# Swapping residues in an antibody Fv against a helix-turn-helix protein

The target is a helix-turn-helix domain-containing protein from Enterobacterales, possibly just one domain of it.

Target sequence: MVNNRSFVERFSIKINDIRVEKNLTIEQLADLASVHRTTIGLIIRNERSPSLQMAKQITDALGIHLSEIIAQIEVEIEIDKGID

Starting heavy (HC) and light (LC) chains, each numbered sequentially: VH: QVQLLESGGKLVKPGGSLRLSCAASGFSLFIHIIIWIRQAPGKGLEWISYIFPSGGTTIYADSLMGRFTISRDNAKNSLYLQMNSLRTEDTAVYYCARLEPFITPFGGPGATIGHWGQGTLVTVSS VL: DIVMTQSPLSLPVTPGEPASISCRSSQSLLRRLSNNLLEWYLQKPGQSPQLLIYLAHIRESGVPDRFSGSGSGTDFTLKISRVEAEDAGVYYCMQSRRRQYTFGGGTKVEIK

Computed backbone of the complex, before any changes:
Amino acid sequence: MVNNRSFVERFSIKINDIRVEKNLTIEQLADLASVHRTTIGLIIRNERSPSLQMAKQITDALGIHLSEIIAQIEVEIEIDKGID
Amino acid sequence: QVQLLESGGKLVKPGGSLRLSCAASGFSLFIHIIIWIRQAPGKGLEWISYIFPSGGTTIYADSLMGRFTISRDNAKNSLYLQMNSLRTEDTAVYYCARLEPFITPFGGPGATIGHWGQGTLVTVSS
Amino acid sequence: DIVMTQSPLSLPVTPGEPASISCRSSQSLLRRLSNNLLEWYLQKPGQSPQLLIYLAHIRESGVPDRFSGSGSGTDFTLKISRVEAEDAGVYYCMQSRRRQYTFGGGTKVEIK
Repeated sequence: MVNNRSFVERFSIKINDIRVEKNLTIEQLADLASVHRTTIGLIIRNERSPSLQMAKQITDALGIHLSEIIAQIEVEIEIDKGID
Repeated sequence: QVQLLESGGKLVKPGGSLRLSCAASGFSLFIHIIIWIRQAPGKGLEWISYIFPSGGTTIYADSLMGRFTISRDNAKNSLYLQMNSLRTEDTAVYYCARLEPFITPFGGPGATIGHWGQGTLVTVSS
Repeated sequence: DIVMTQSPLSLPVTPGEPASISCRSSQSLLRRLSNNLLEWYLQKPGQSPQLLIYLAHIRESGVPDRFSGSGSGTDFTLKISRVEAEDAGVYYCMQSRRRQYTFGGGTKVEIK
């Protein structure tokens, strides 16, 4: 199936997968990132787009470079497009 | 340090099935695209498939789709290549490898195949 | 799929001499102004392939500067200015312009 997930949707999925891998609850991630618990929940469900600052805070809390996640998402999108 | 280790290669008969494993260490499979590449003995390299970190999205080489399925088990930080209906021409060393994104100077994302496992040999013979 | 054709198939080289390997693609690998999405890999005997060059001309970290890549569009060259014994192996070009990655058939460099 051609994957037409948005950039922000791909970010939300990666953030949540890493959170689960590290055994963090949404509340624990929110505390670590200094972001409100409700906002983390909305971002993970792709119901709110994070600001750039908030994305940085979340990835710092997860111990992952924001730049690395962004680069991976961009490659995924390019491959899914199958540009010919 | 980034490492990939393939296992499960063995002798199988034509028409058989085999599952190869790729164990990752030093990085999270939740971030990186992994690919499978094979090399028949004394022959060149052939790309087989991509697996994306989340959602299990896979893209297969056109000639191989339908017989091979790549998947991941995030709890074990491992990838699998399920090979069915094996033929003698599937005899090869199978590699898993990690794509490395890079920034192009004038636009568009790029990636290289920067980290390769050591490979595992699959022999399909009577 | 984009067909990648390498020549020569085999290249015996005296140590200290230059070596040159050609790679041609059936379609242009150029994206945008100057990004040729072509890579070179070396597979030393008994080892997995390793990246040498990407974007047709950029050396990967740790690759000696005796290796250089050039070319654009459909015609590419890898040069080794002074071949050393450790350079023996099979060299592959690969295109990443399309998601269906394809490799050249390989060039075996042998040290005489």

Nothing here has been assayed: all structures and all effects on binding are a model's predictions.

## HC I31V, HC S54W and LC R99V

The first mutant swaps I to V at HC position 31, S to W at HC position 54 and R to V at LC position 99. With the starting parent as the baseline, this sharply lowers predicted affinity.

In the parent, HC I31 rests against target I18 and Q72, HC S54 hydrogen-bonds to target D17, and LC R99 bonds to the target's I79 backbone. The mutant cannot be placed reliably on the target, so no single swap can be blamed. The parent stays.

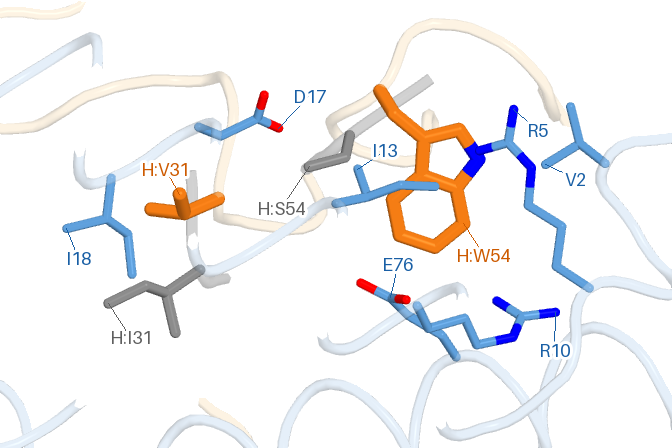
HC I31V and S54W near target I13, D17 and I18, with old side chains gray, new ones orange and target residues blue. In every panel, a dashed line is a polar contact in that particular model; some don't hold up in repeat predictions, and the text doesn't count them.

## HC F30R, F52L and P109A

Next come F to R at HC position 30, F to L at 52 and P to A at 109. It would seem that together they leave predicted affinity about where it was.

HC R30 keeps target D17 but loses E21, and HC L52 keeps target E76 and I79 but loses D80. HC A109 touches target A71 instead of E74, V75 and E78. New contacts from HC S28 and I103 may compensate. None of these swaps is kept.

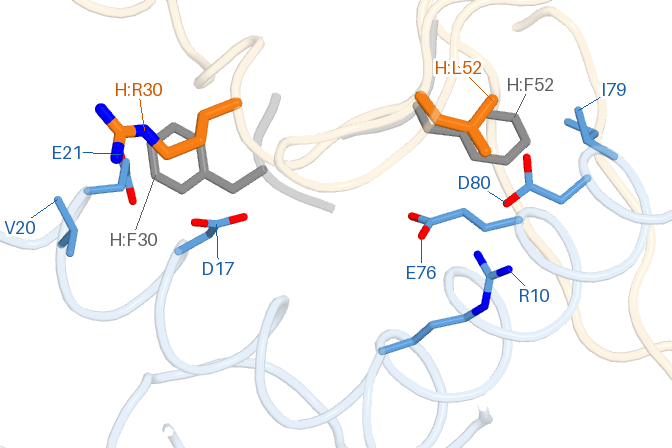
HC F52L and F30R beside target D17, E21, E76, I79 and D80.

## HC I33K

What I to K at HC position 33 does to modelled binding is weaken it greatly.

HC I33, in CDR-H1, lies against target V75 and E76. Lysine could in principle pair with the glutamate, but no dependable complex emerges. Burying a charge beside valine is probably too costly. Isoleucine stays.

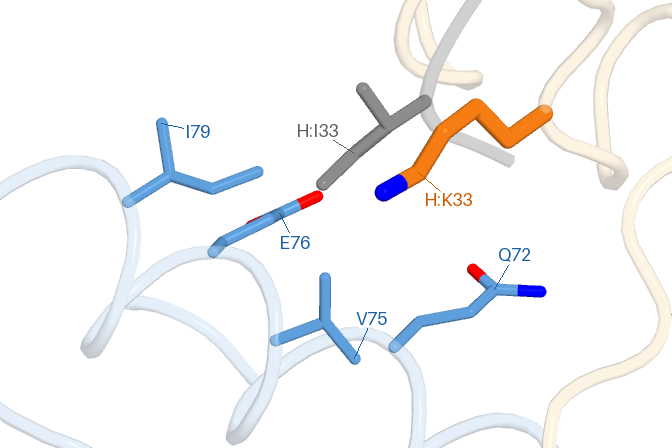
HC I33K with target Q72, V75, E76 and I79.

## HC F52P

Against the parent, F to P at HC position 52 lowers predicted affinity.

This CDR-H2 phenylalanine spans target E76, I79 and D80, whereas proline makes no lasting contact, presumably lacking the reach. The swap is dropped.

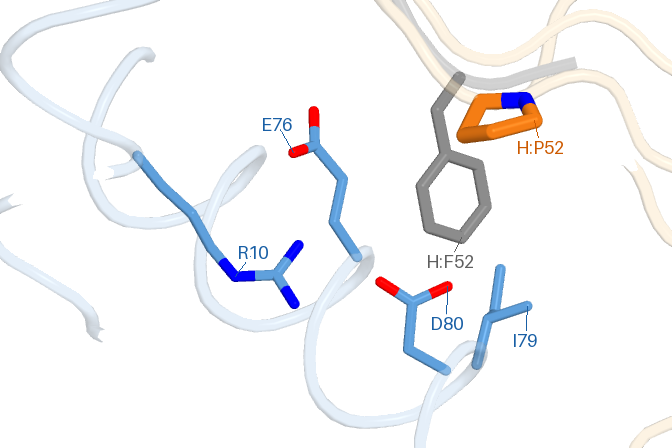
HC F52P with target E76, I79 and D80.

## HC G55V

It would seem that G to V at HC position 55 leaves predicted affinity higher.

Glycine only grazes target R5, while valine settles against both N3 and R5 in the target's N-terminal loop, likely filling spare room. New hydrogen bonds also link HC F30, I33 and S54 to target K14, Q72 and E76, respectively. This mutant becomes the parent.

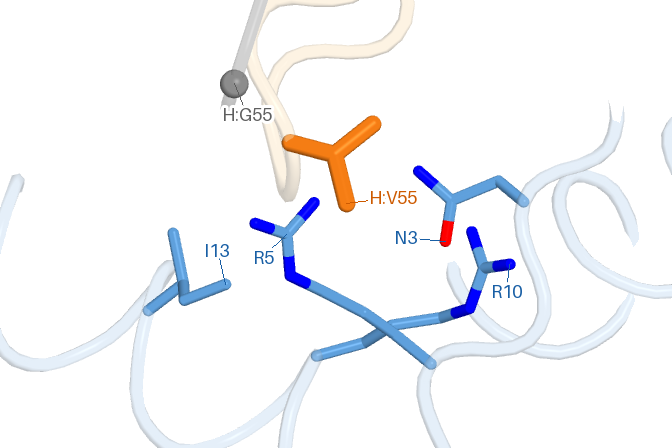
HC G55V with target N3, R5, R10 and I13.

## HC P101T

What P to T at HC position 101 is expected to do to binding is weaken it severely.

Threonine keeps this CDR-H3 proline's contacts with target A71, Q72 and V75 and adds a hydrogen bond to Q72, so local contacts do not explain the drop. Proline may hold the loop in shape. Elsewhere, HC S54 loses its bond to target E76, and LC R31 its salt bridge to target E78. Proline stays.

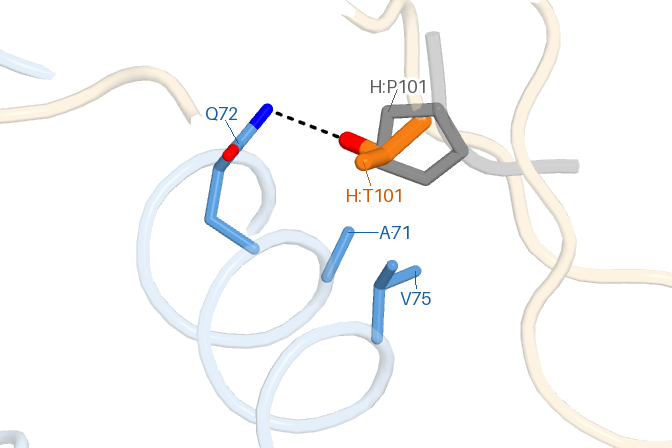
HC P101T with target A71, Q72 and V75.

## HC F52W, S54R and V55Y

This mutant swaps F to W at HC position 52, S to R at 54 and V to Y at 55. Relative to the parent, the set sharply lowers predicted affinity.

HC R54 gains a salt bridge to target D17 and HC Y55 a hydrogen bond to target E76. However, HC W52 loses target D80, and HC S28 and F30 release target E21. So much added bulk in one loop may displace its neighbor. The set is discarded.

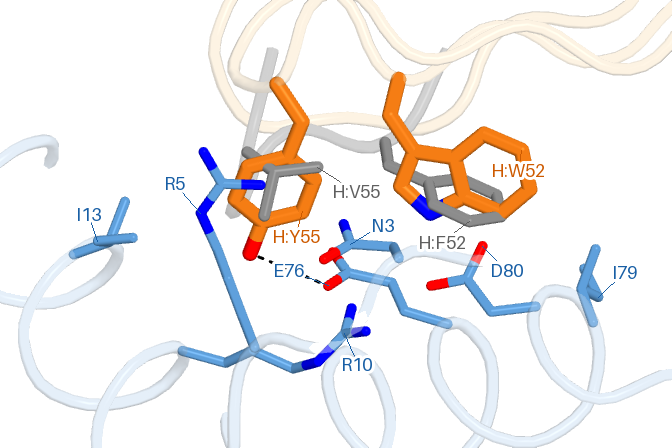
HC V55Y and F52W with target N3, R5, I13, E76 and I79.

## HC P53G

It would seem that P to G at HC position 53 leaves modelled affinity higher.

Neither residue does more than brush the target. Next door, HC S54 trades its hydrogen bond to target E76 for one to D17 and reaches I13, suggesting that a more flexible backbone lets CDR-H2 seat better. Glycine joins the parent.

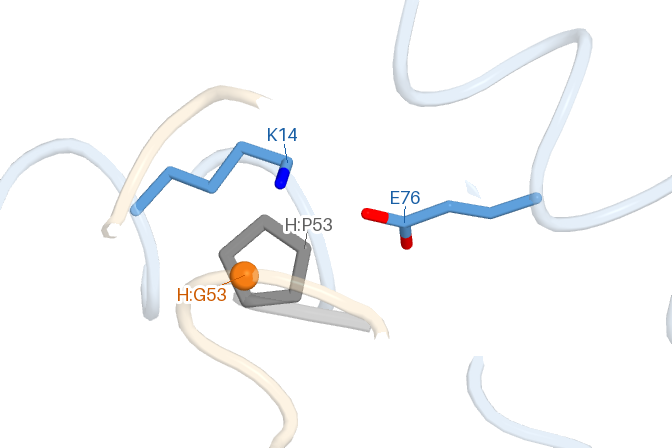
HC P53G with target K14 and E76.

## HC F52L, HC T57D and LC L33K

Here the swaps are F to L at HC position 52, T to D at HC position 57 and L to K at LC position 33. What they do to predicted binding is weaken it.

HC D57 keeps threonine's hydrogen bond to target N3 and adds a salt bridge to R5, but sits near the like-charged target D80. HC L52 loses target D80, and LC position 33 has no stable contact either way. The parent is unchanged.

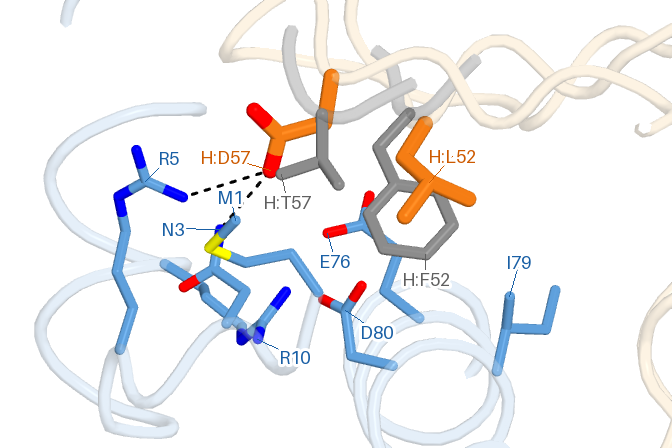
HC F52L and T57D with target N3, R5, E76, I79 and D80.

## HC F52L

With the parent as the baseline, F to L at HC position 52 alone lowers predicted affinity.

Leucine again misses target D80, and the bond between HC S54 and target D17 disappears. This swap could therefore account for the previous mutant's decline. Phenylalanine stays.

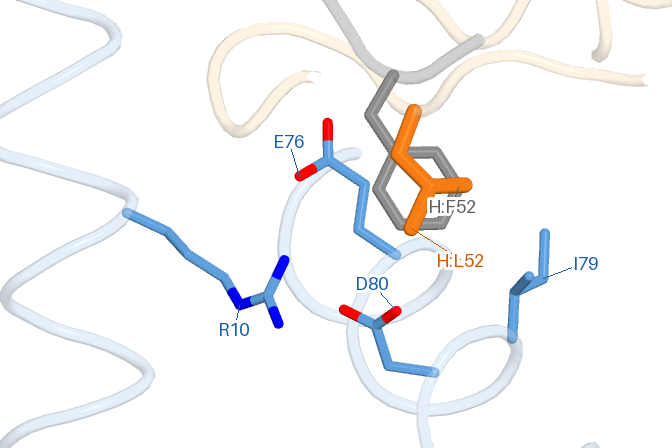
HC F52L with target E76, I79 and D80.

## HC I31L, HC T57D and LC Y101L

This mutant combines I to L at HC position 31, T to D at HC position 57 and Y to L at LC position 101. It would seem that they leave predicted affinity higher.

HC L31 keeps target I18 but loses the backbone bond to K14. HC D57 exchanges target N3 for a salt bridge to R5, and LC position 101 has no persistent contact before or after. HC F30 and V55 gain target I18 and I13, respectively. Charge pairing and nonpolar contact may both help, but no swap is isolated. All three enter the parent.

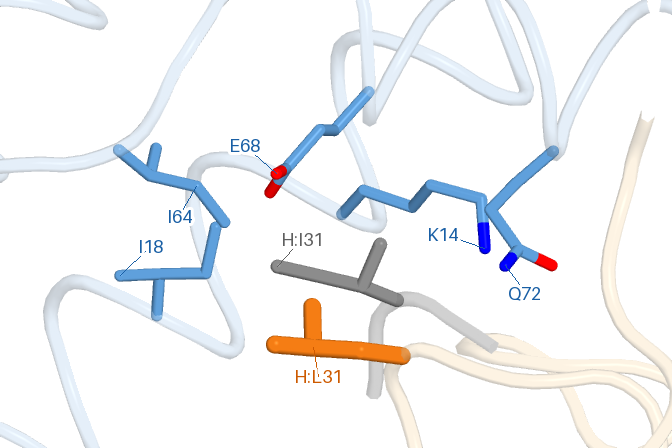
HC I31L with target K14, I18 and Q72.

## HC F30L, S54L and I59L

The swaps are F to L at HC position 30, S to L at 54 and I to L at 59. What they do to computed binding is weaken it greatly.

HC L30 loses target I18, while HC position 59 remains peripheral. Leucine at HC 54 cannot reproduce serine's hydrogen bonds to target D17 and the K14 backbone, a plausible but unisolated cause. The parent stays.

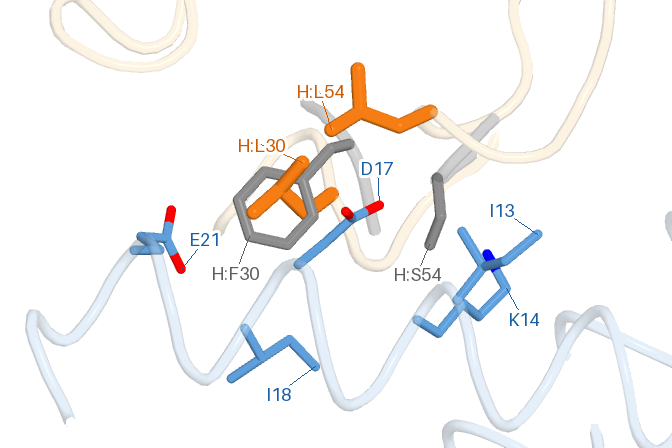
HC F30L and S54L with target I13, K14, D17, I18 and E21.

## HC Y50P

Compared with the parent, Y to P at HC position 50 sharply lowers predicted affinity.

Tyrosine leans on target I79, which proline scarcely reaches. Proline may also distort the strand leading into CDR-H2, since HC V55 and D57 both lose close contact with target R5. The swap is dropped.

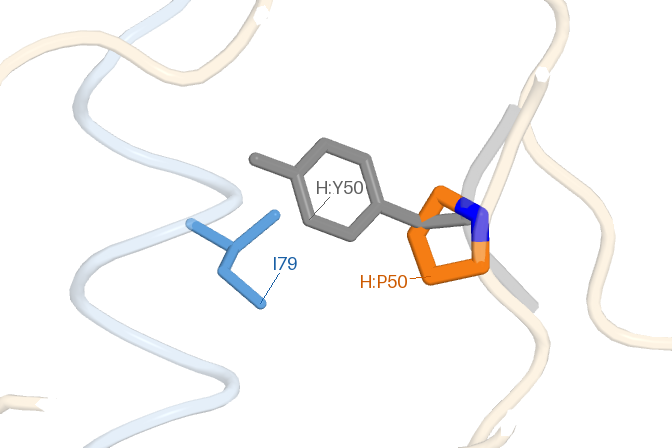
HC Y50P with target I79.

## HC P109A

It would seem that P to A at HC position 109 leaves predicted affinity lower.

Proline lies against target E74 and E78, whereas alanine touches E74 and V75. CDR-H2 contacts fade too, so lost CDR-H3 rigidity may matter. The earlier neutral mutant containing this swap had another parent and other swaps that could mask a cost. Proline stays.

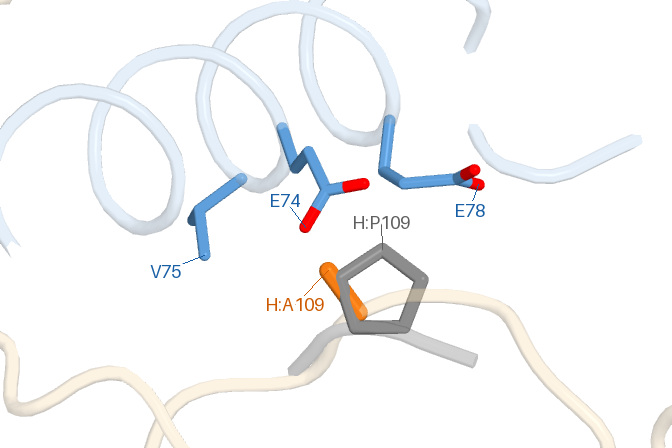
HC P109A with target E74, V75 and E78.

## HC F52L

What F to L at HC position 52 does to predicted binding in the current parent is weaken it.

This time leucine holds target I79 and D80 but loses E76. It apparently covers either end of the ring's footprint, but not both. The swap is not kept.

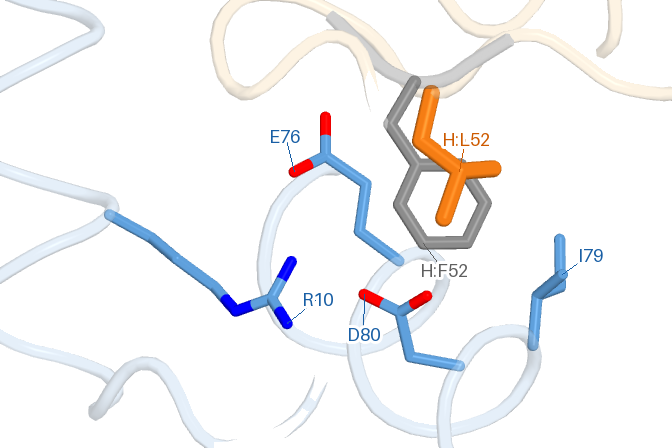
HC F52L beside target E76, I79 and D80.

## The resulting design

The best design carries HC I31L, P53G, G55V and T57D with LC Y101L. It is predicted to bind far better than the start, with a confidently modelled interface.

Final sequence: VH: QVQLLESGGKLVKPGGSLRLSCAASGFSLFLHIIIWIRQAPGKGLEWISYIFGSVGDTIYADSLMGRFTISRDNAKNSLYLQMNSLRTEDTAVYYCARLEPFITPFGGPGATIGHWGQGTLVTVSS VL: DIVMTQSPLSLPVTPGEPASISCRSSQSLLRRLSNNLLEWYLQKPGQSPQLLIYLAHIRESGVPDRFSGSGSGTDFTLKISRVEAEDAGVYYCMQSRRRQLTFGGGTKVEIK

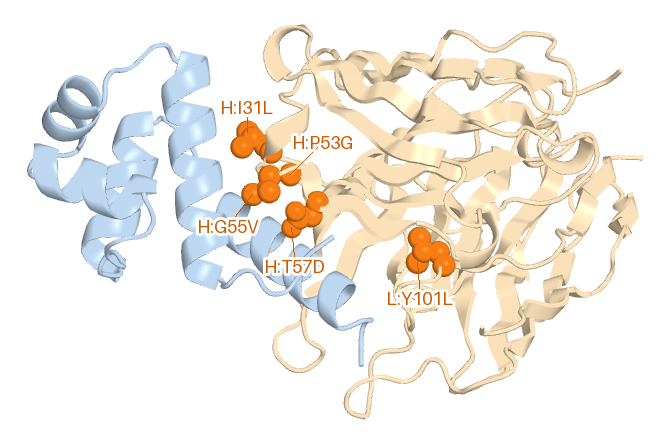
The whole final complex, with the target pale blue, the binder pale orange and side chains that differ from the start as orange spheres.

## What this target wants

Along the target's helix from A71 to D80, the predictions favor ring-shaped and nonpolar side chains: I33, Y50, F52, P101 and P109 on the HC. LC arginines 97 to 99 hydrogen-bond to the target backbone around the end of that helix, though none was tested alone.

At target I13 to E21, the favored design offers nonpolar HC F30 and L31 and the small, hydrogen-bonding S54, with flexible G53 beside it. These residues, G53 aside, were varied only in combination. Near target R5, the predictions favor valine over glycine at HC 55 and are compatible with aspartate at HC 57.

They argue against lysine at HC 33, proline at HC 50, smaller side chains at HC 52, replacing either of these CDR-H3 prolines, and enlarging several CDR-H2 residues at once. An added hydrogen bond or salt bridge does not by itself mean higher predicted affinity.